Scientist: The target is the Peptidase M15A C-terminal domain-containing protein from Ignavibacteria bacterium: MTNGGIMDDFWEGIKWFKPEEFMCKHLMPGVCEHKGEDMMSHEFVRRLDFIREEFGKPLIVTSGFRCEKYDRSIGGKGNHPKGDAGDLLVAKGEDMYLFIDICHRAKIARIMVYKSKPHIHIDMIVNKPEGLFVL

The starting design is a 94-residue minibinder: NEEEIELAIEYLKAGESLVPYFIVRLYEMLKENPDKKDEVIKEFRKWLKKAPLSDDDAKEIFKLAKLFKDKKLVKAAKKKVKKVTGEDVDDDDN

Predicted starting complex, target first:
């Protein structure tokens, strides 16, 4: 039995993702104290599961939860520490167009597309401007 | 599928930080795409040389690199652990 047995029940209902995909693994003293997948917003994970189902193709998570210290240490802007953000591999072009459409229908508030990188960032942060941003 | 592993290779080429679980997914994708092994190993080795890793991530990625059973990759991961942590690890370590 893992810590937080309620969290195990939640993840049993998630079809396409495992909690290990979202972990912050920096366990160095003074940098990261969190050890688990349990730091993700369950609402965000549910929406991502729906998005994956509708997208119909695998989605690889390249970043999920980041504790605040780790996020700052890599120059992050505070988008991942609340567990309501994810970076995913989506090919530009038709797949990205479809993915963004599905994200919008799933009420994903913020989408960041990078000109020179294969991943796309999505989040449900409420205190930052909503929209699609190209960086 | 083949599109998925191609995206993972492009991510490796980009040189970005990754969570170690990405390596588990990469290994799983290779089982379904064995013809991509040489390219994945090459790009993983190049990524290791450049990646900014914490001590714990370097050690975890070394453990995961052993899953690929490629001597050059394991040597590259061992070298990365030494560079990042200052510690030697034995690739015979069980």
């Amino acid at each position: 039995m893992t810590n937080g047995g309620i969290m195990d029940d939640f993840w049993e209902g998630i079809k396409w993702f495992k909690p290990e995909e979202f972990m912050c693994k920096h366990l160095m003293p003074g940098v990261c104290e969190h050890k688990g997948e349990d730091m993700m917003s369950h609402e965000f994970v549910r929406r991502l599961d729906f998005i994956r189902e509708e997208f119909g193709k695998p989605l690889i998570v390249t970043s999920g939860f980041r504790c605040e210290k780790y996020d700052r240490s890599i120059g992050g802007k505070g988008n991942h520490p609340k567990g309501d953000a994810g970076d995913l591999l989506v090919a530009k072009g038709e797949d990205m167009y479809l993915f963004i459409d599905i994200c919008h229908r799933a009420k994903i508030a913020r989408i960041m597309v990078y000109k020179s990188k294969p991943h796309i960032h999505i989040d449900m942060i409420v205190n930052k401007p909503e929209g699609l941003f190209v960086l | 599928n083949e599109e998925e592993i191609e995206l993972a290779i492009e991510y490796l080429k980009a040189g970005e930080s990754l969570v170690p679980y990405f390596i588990v997914r990469l290994y799983e994708m290779l089982k379904e795409n064995p013809d991509k092994k040489d390219e994945v190993i090459k790009e993983f080795r190049k990524w290791l040389k450049k990646a900014p890793l914490s001590d714990d991530d370097a050690k975890e990625i070394f453990k995961l690199a052993k899953l690929f059973k490629d001597k050059k990759l394991v040597k590259a991961a061992k070298k990365k652990v030494k560079k990042v942590t200052g510690e030697d690890v034995d690739d015979d370590d069980n």

Where do they meet?

Colleague: Binder helices 1 and 2 lie against a largely nonpolar target surface that includes Ile60, Thr62, Leu89, Ala91 and Pro118. Beside it are the target's acidic Glu20 and Glu21 and a loop running through Met23 and Lys25. Every structure and binding outcome here is computed, and none is measured.

Scientist: The first trial puts Leu7→Ile in binder helix 1 and Tyr21→Ala in helix 2. What happens?

Colleague: The variant is predicted to bind worse. Leu7 rests against target Leu89, Val90 and Ala91, and Tyr21 against target Glu20 and Glu21. Reshaping one and truncating the other may loosen both patches, but no reliable pose emerges.

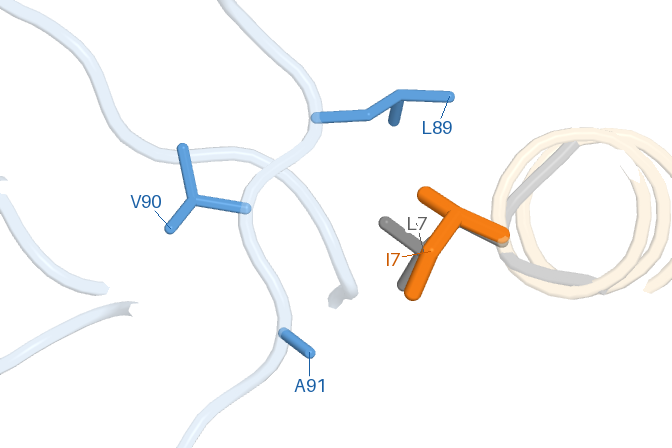
Leu7→Ile is overlaid on the earlier pose, with the old side chain gray, the new one orange, and target Leu89, Val90 and Ala91 blue. Only one of the repeated predictions is pictured each time, with dashes for its possible hydrogen bonds; some don't hold up in repeat predictions, and the text doesn't count them.

Scientist: What about Leu7→Glu with Tyr11→Ala, both in helix 1?

Colleague: This pair is predicted to bind more weakly than the start, and its placement is uncertain. Alanine removes the ring covering target Thr62, Leu89 and Pro118, while glutamate brings charge to a nonpolar patch. Either could hurt.

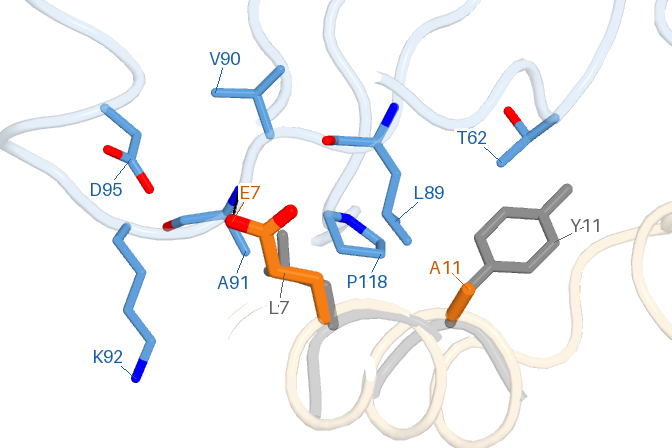
Leu7→Glu and Tyr11→Ala appear with target Thr62, Leu89, Ala91 and Pro118.

Scientist: And Glu4→Thr in helix 1 with Tyr21→Lys?

Colleague: It is predicted to bind worse. Glu4 originally lies against target Pro58 and Ile60. Lysine might seem a natural partner for the target's Glu20 and Glu21, but there is no dependable pose to support that pairing.

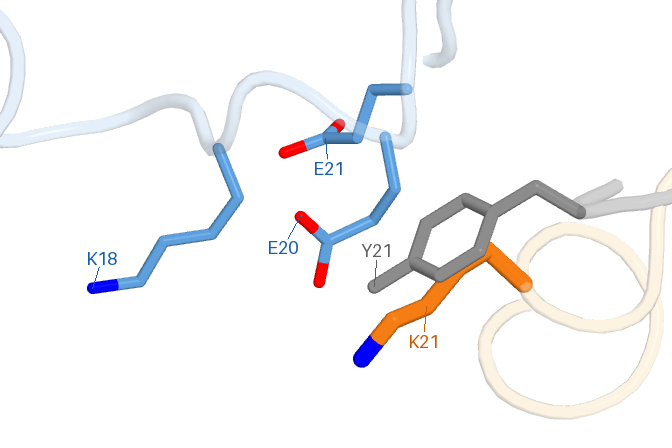
Tyr21→Lys is shown with target Lys18, Glu20 and Glu21.

Scientist: Suppose Tyr11→Arg comes with Val19→Leu, in the loop after helix 1.

Colleague: The result is predicted to bind more weakly. Val19 only grazes target Glu21, Met23 and Thr62, and the new contacts are unresolved. Trading Tyr11's ring for a flexible, charged chain may be costly, though the two effects cannot be separated.

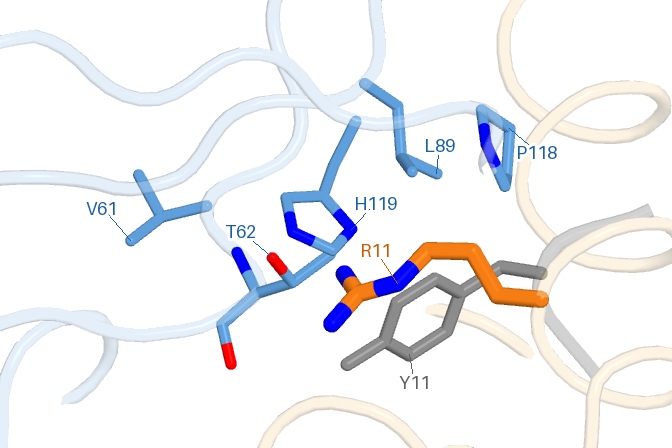
Tyr11→Arg is overlaid on the earlier pose near target Thr62, Leu89 and Pro118.

Scientist: How does Tyr21→Arg fare with Ser54→Gly, in a later loop?

Colleague: That variant is also predicted to bind worse, with no settled pose. Ser54 only brushes target His26 and Met28, but glycine could make its loop floppier. Like lysine, arginine at 21 shows no evident benefit from the nearby acids.

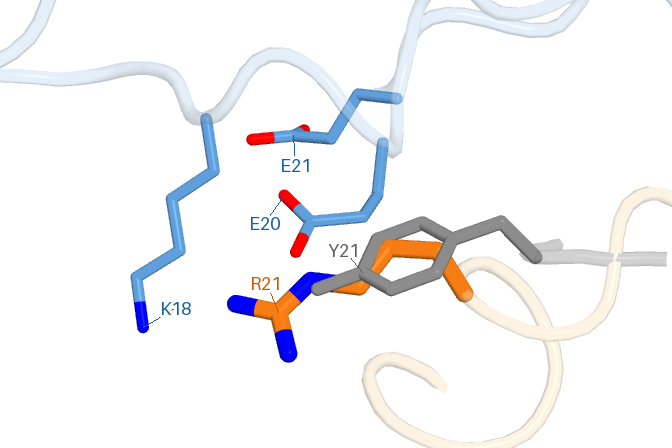
Tyr21→Arg appears with target Lys18, Glu20 and Glu21.

Scientist: What of two charge reversals, Glu10→Arg in helix 1 and Arg25→Glu in helix 2?

Colleague: The design is predicted to bind more weakly. Glu10 leans on target Pro118, and Arg25 sits at the edge of target Glu21 and Ile60. An acid at 25 might repel that glutamate, although the new arrangement is uncertain.

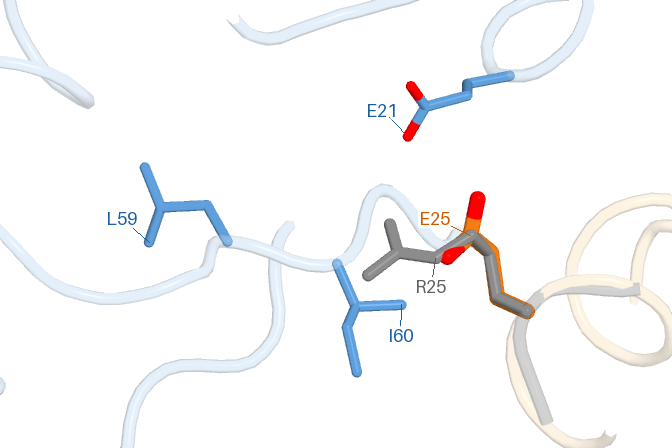
Arg25→Glu is overlaid on the earlier pose beside target Glu21, Leu59 and Ile60.

Scientist: And Val19→Leu together with Tyr21→Thr?

Colleague: This one is predicted to bind far more tightly, and it becomes the working design. Leu19 settles against target Met23, Lys25 and Thr62, its extra carbon plausibly filling space that valine leaves open. Thr21 keeps the contacts with target Glu20 and Glu21 using a smaller polar side chain. Elsewhere, Leu7 gains target Pro118 and Glu4 eases off target Pro58. The credit belongs to the pair, since Leu19 alongside Arg11 gives no gain.

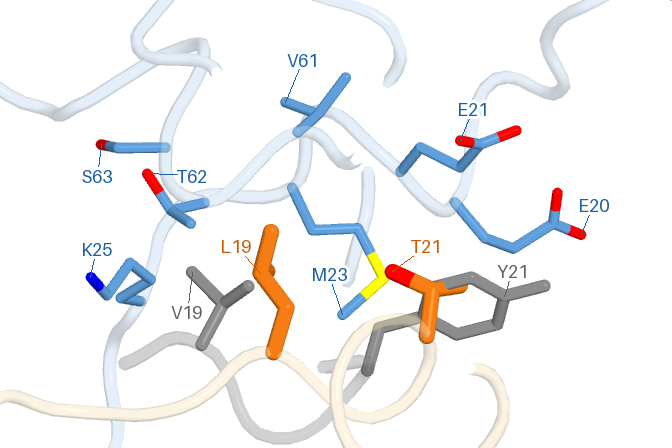
Val19→Leu and Tyr21→Thr are shown with target Glu20, Glu21, Met23, Lys25 and Thr62.

Scientist: From there, what do Thr21→Gln and the loop substitution Pro52→Val do?

Colleague: The variant is predicted to bind far worse and cannot be placed reliably. Glutamine may be too long for threonine's spot by the target acids. Valine replaces a proline that touches target Met28 and probably stiffens the binder loop.

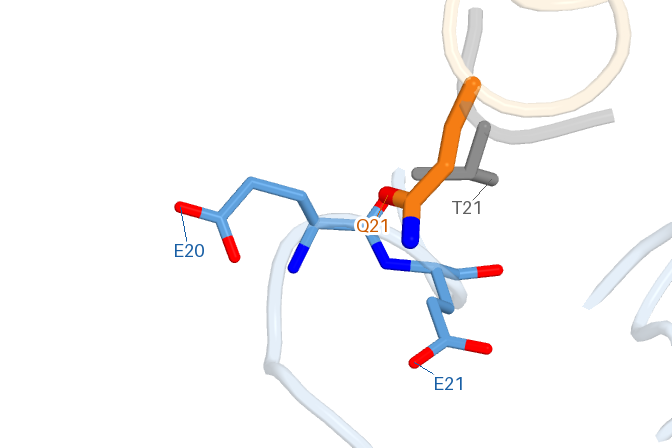
Thr21→Gln is overlaid on the earlier pose with target Glu20 and Glu21.

Scientist: How about Glu10→Asp and Tyr11→Asp?

Colleague: With those, the design is predicted to bind much more weakly. In the working design both residues touch target Pro118, and Tyr11 also hydrogen-bonds to target Lys25 while covering Thr62 and Leu89. The new contacts are unknown, but short acids seem poor substitutes on this mostly nonpolar surface.

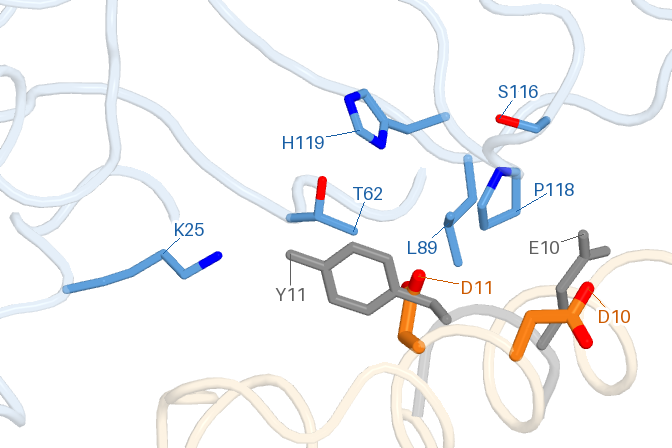
Glu10→Asp and Tyr11→Asp are overlaid on the earlier pose near target Lys25, Thr62, Leu89 and Pro118.

Scientist: Take Glu3→Phe in helix 1 and Leu18→Phe in the following loop.

Colleague: That combination is predicted to bind far worse, without a trustworthy pose. It removes a possible repulsion between Glu3 and target Asp95, and Leu18 has no steady target partner, so the contacts do not explain the loss.

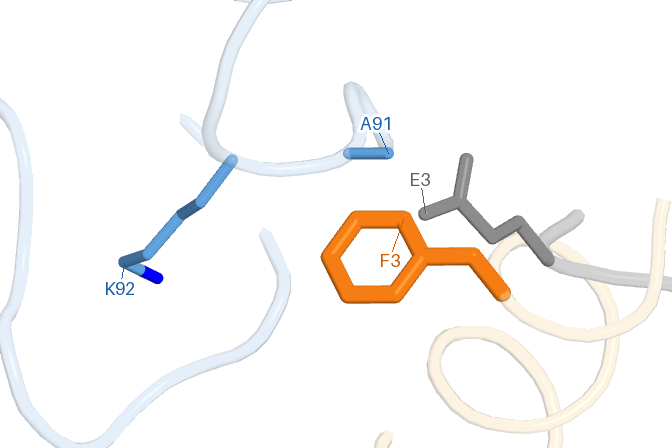
Glu3→Phe appears with target Ala91 and Lys92.

Scientist: What if Glu3→Arg is paired with Arg25→Leu?

Colleague: It too is predicted to bind much more weakly. In principle Arg3 could attract target Asp95, and leucine could suit target Ile60, which Arg25 touches, but no clear pose bears this out. Losing a polar group near target Glu21 is one possible cost.

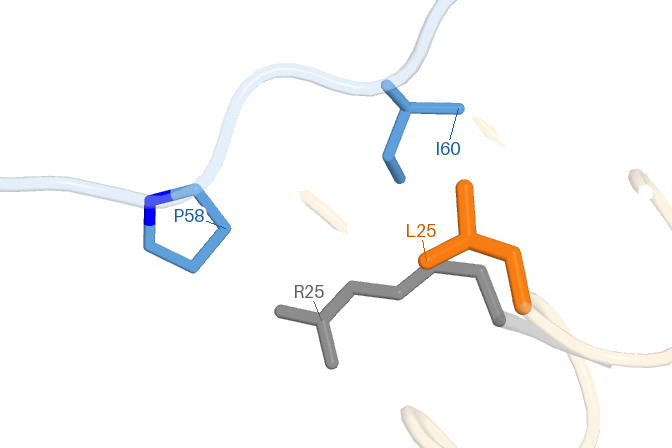
Arg25→Leu is overlaid on the earlier pose beside target Pro58 and Ile60.

Scientist: And Glu4→Val with Ser54→Asp?

Colleague: The pair is predicted to bind better, so both join the working design. Val4 skims target Ile60 and Leu89, where glutamate skims Pro58 and Ile60. Asp54, like serine, hardly reaches target Leu27 and Pro29. The benefit may be indirect: binder Glu3, Leu19 and Phe22 gain contact with target Ala91, Val61 and Thr62 respectively, although Tyr11 loses target Leu89.

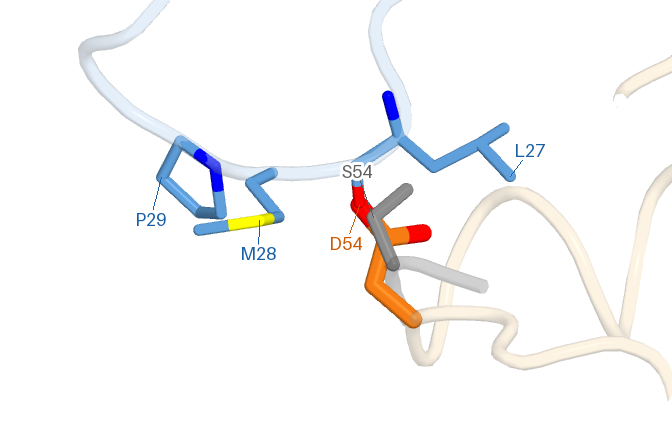
Ser54→Asp is shown with target Leu27, Met28 and Pro29.

Scientist: What follows from Asn1→Gln, at the binder's tip, with Arg25→Asn?

Colleague: This variant is predicted to bind far worse. Asn1 scarcely meets target Lys57 and Pro58, whereas Arg25 now forms a salt bridge with target Glu21 and lies against Ile60. Losing the bridge could matter here, but with paired substitutions and an uncertain pose, the cause stays open.

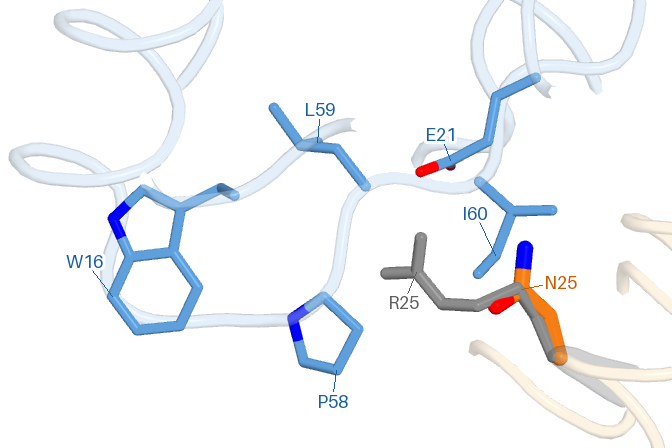
Arg25→Asn appears with target Trp16, Glu21 and Ile60.

Scientist: How does Glu10→Asp do alongside Ser17→Asn, in the loop after helix 1?

Colleague: It is predicted to bind more weakly, in a different pose. The shorter Asp10 loses target Pro118. Ser17 has a backbone hydrogen bond to target Lys25, while Asn17 instead bonds to the backbone of target Ser116 and touches Lys117. The new contacts apparently fail to make up for the old.

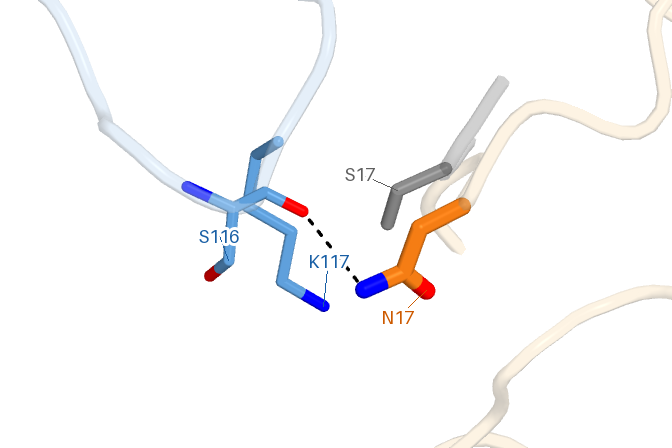
Ser17→Asn is shown near target Ser116 and Lys117, with the old binder overlaid on the new pose.

Scientist: And Leu7→Glu with Leu19→Pro?

Colleague: That design is predicted to bind worse, and it also sits differently. Position 7 leaves target Leu89, Val90, Ala91 and Pro118 for Pro58 and Ile60. Pro19 keeps target Thr62 but gives up Met23, Lys25 and Val61. Lost nonpolar contact is a likely cost.

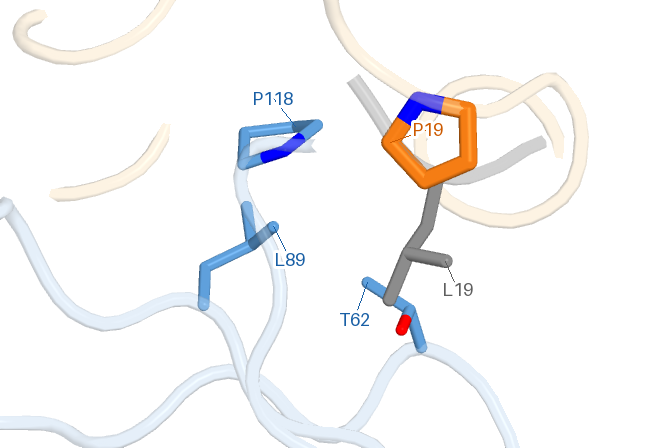
Leu19→Pro is shown near target Thr62, Leu89 and Pro118, with the old binder overlaid on the new pose.

Scientist: At the same positions, what about Leu7→Ile and Leu19→His?

Colleague: This version is predicted to bind far more weakly, and its pose is unresolved. Histidine's polar ring may fit poorly where leucine meets target Met23 and Val61, and isoleucine's branching may be awkward beside target Leu89.

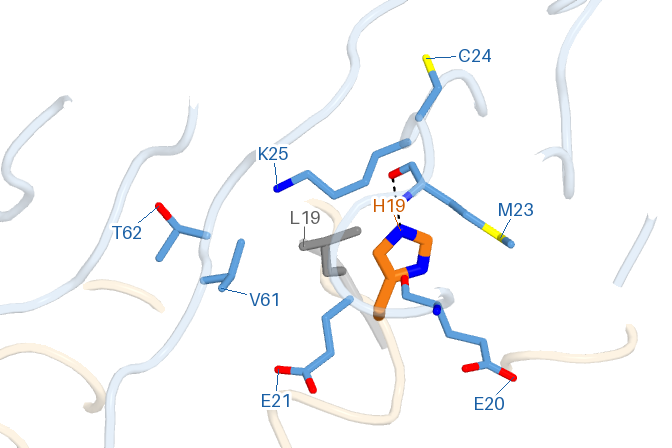
Leu19→His appears with target Met23, Lys25, Val61 and Thr62.

Scientist: What do Leu7→Ala and Ala14→Leu, both in helix 1, give?

Colleague: A design that is predicted to bind more tightly, so both are carried forward. Ala7 only brushes target Leu89 and Pro118, and Leu14 just reaches Pro118, where Ala14 has no steady contact. The pose shifts: Tyr11 and Phe22 gain target Leu89, and binder Met29 gains target Pro58. Meanwhile Leu19 loses target Val61 and Thr62, and binder Asp57 loses target Leu27. Moving bulk along the helix may let the aromatic rings settle closer, though neither substitution is tested alone.

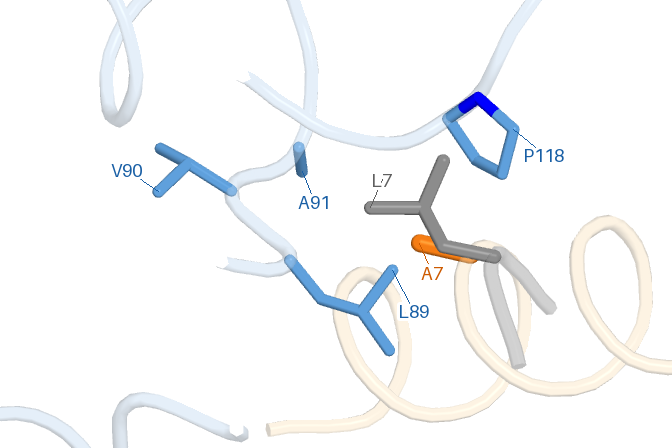
Leu7→Ala is shown with target Leu89, Val90, Ala91 and Pro118.

Scientist: How about Ser17→Trp with Phe22→Val in helix 2?

Colleague: The variant is predicted to bind much worse. Trp17 touches target Lys25 but lacks serine's backbone hydrogen bond to it. Val22 keeps target Ile60 and Thr62 but falls short of Leu89. Leu19 also loses target Lys25, Pro52 loses target Leu27, and Asp54 loses a salt bridge to target Lys35, suggesting that the disturbance spreads.

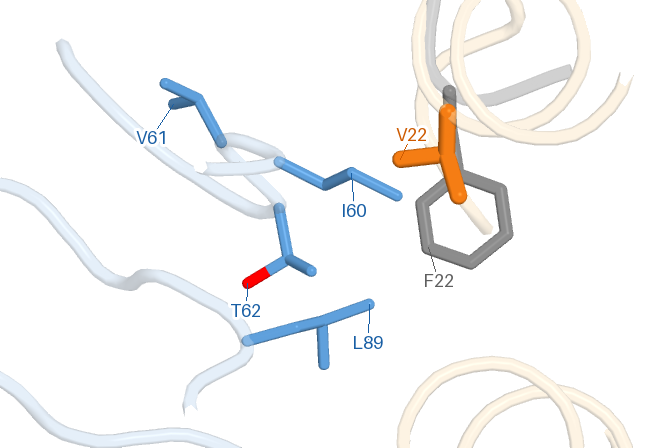
Phe22→Val appears with target Ile60, Thr62 and Leu89.

Scientist: And Arg25→Asn with Asp54→Gln?

Colleague: It is predicted to bind about as well, and the working design stays unchanged. Asn25 trades the salt bridge with target Glu21 for a hydrogen bond, keeps target Ile60 and loses a hydrogen bond to the backbone of target Trp16. Gln54 likewise hydrogen-bonds to target Lys35 in place of a salt bridge, and loses target Leu27. Neutral polar partners seem adequate here, so the earlier loss with Asn25 may reflect its companion substitution or the different background.

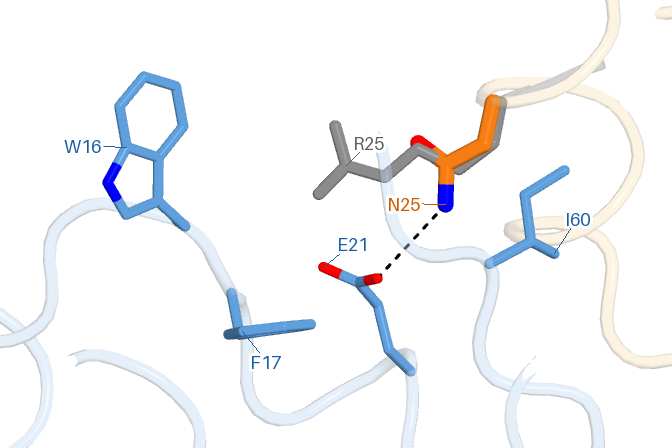
Arg25→Asn is shown with target Trp16, Phe17, Glu21 and Ile60.

Scientist: Which design comes out best overall?

Colleague: The one carrying Glu4→Val, Leu7→Ala, Ala14→Leu, Val19→Leu, Tyr21→Thr and Ser54→Asp. It is predicted to bind far better than the start, with a confidently modelled interface. Its sequence is: NEEVIEAAIEYLKLGESLLPTFIVRLYEMLKENPDKKDEVIKEFRKWLKKAPLDDDDAKEIFKLAKLFKDKKLVKAAKKKVKKVTGEDVDDDDN

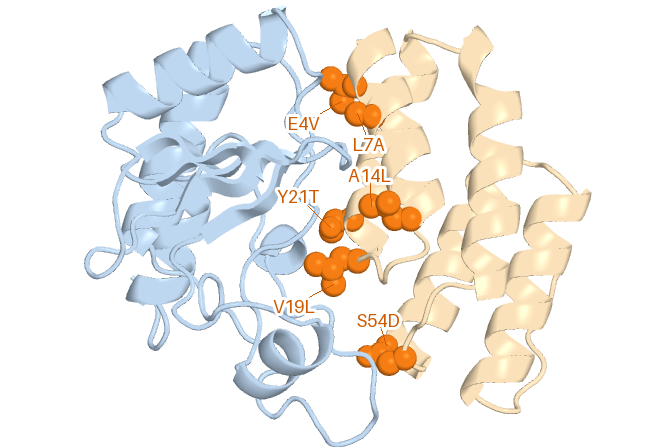
The whole final complex shows the target in pale blue and the binder in pale orange, with side chains that differ from the start as orange spheres.

Scientist: So what does this target want from a binder?

Colleague: The predictions favor an aromatic center. Binder Tyr11 covers target Thr62, Leu89 and Pro118 and hydrogen-bonds to Lys25, while binder Phe22 spans target Ile60, Thr62 and Leu89. Binder Met29 extends this nonpolar cover to target Pro58 and Ile60. Nearby on the binder, a small residue at 7 is favored together with leucine at 14.

In the binder loop, the predictions favor Ser17, with its backbone hydrogen bond to target Lys25, and Leu19 against target Met23 and Lys25, paired with a compact threonine at 21 beside the target's two glutamates. Around the edge they favor polar partners: position 25 for target Glu21, and positions 54 and 57 for target Lys35. These form salt bridges in the best design, though hydrogen bonds at 25 and 54 serve about equally.

The changes to avoid are removing the rings at 11 or 22, putting proline or histidine at 19, enlarging 17, placing glutamate at 7, or using long polar chains at 21 simply because acids lie nearby. Each warning comes from paired substitutions, so it describes what the predictions disfavor in those combinations.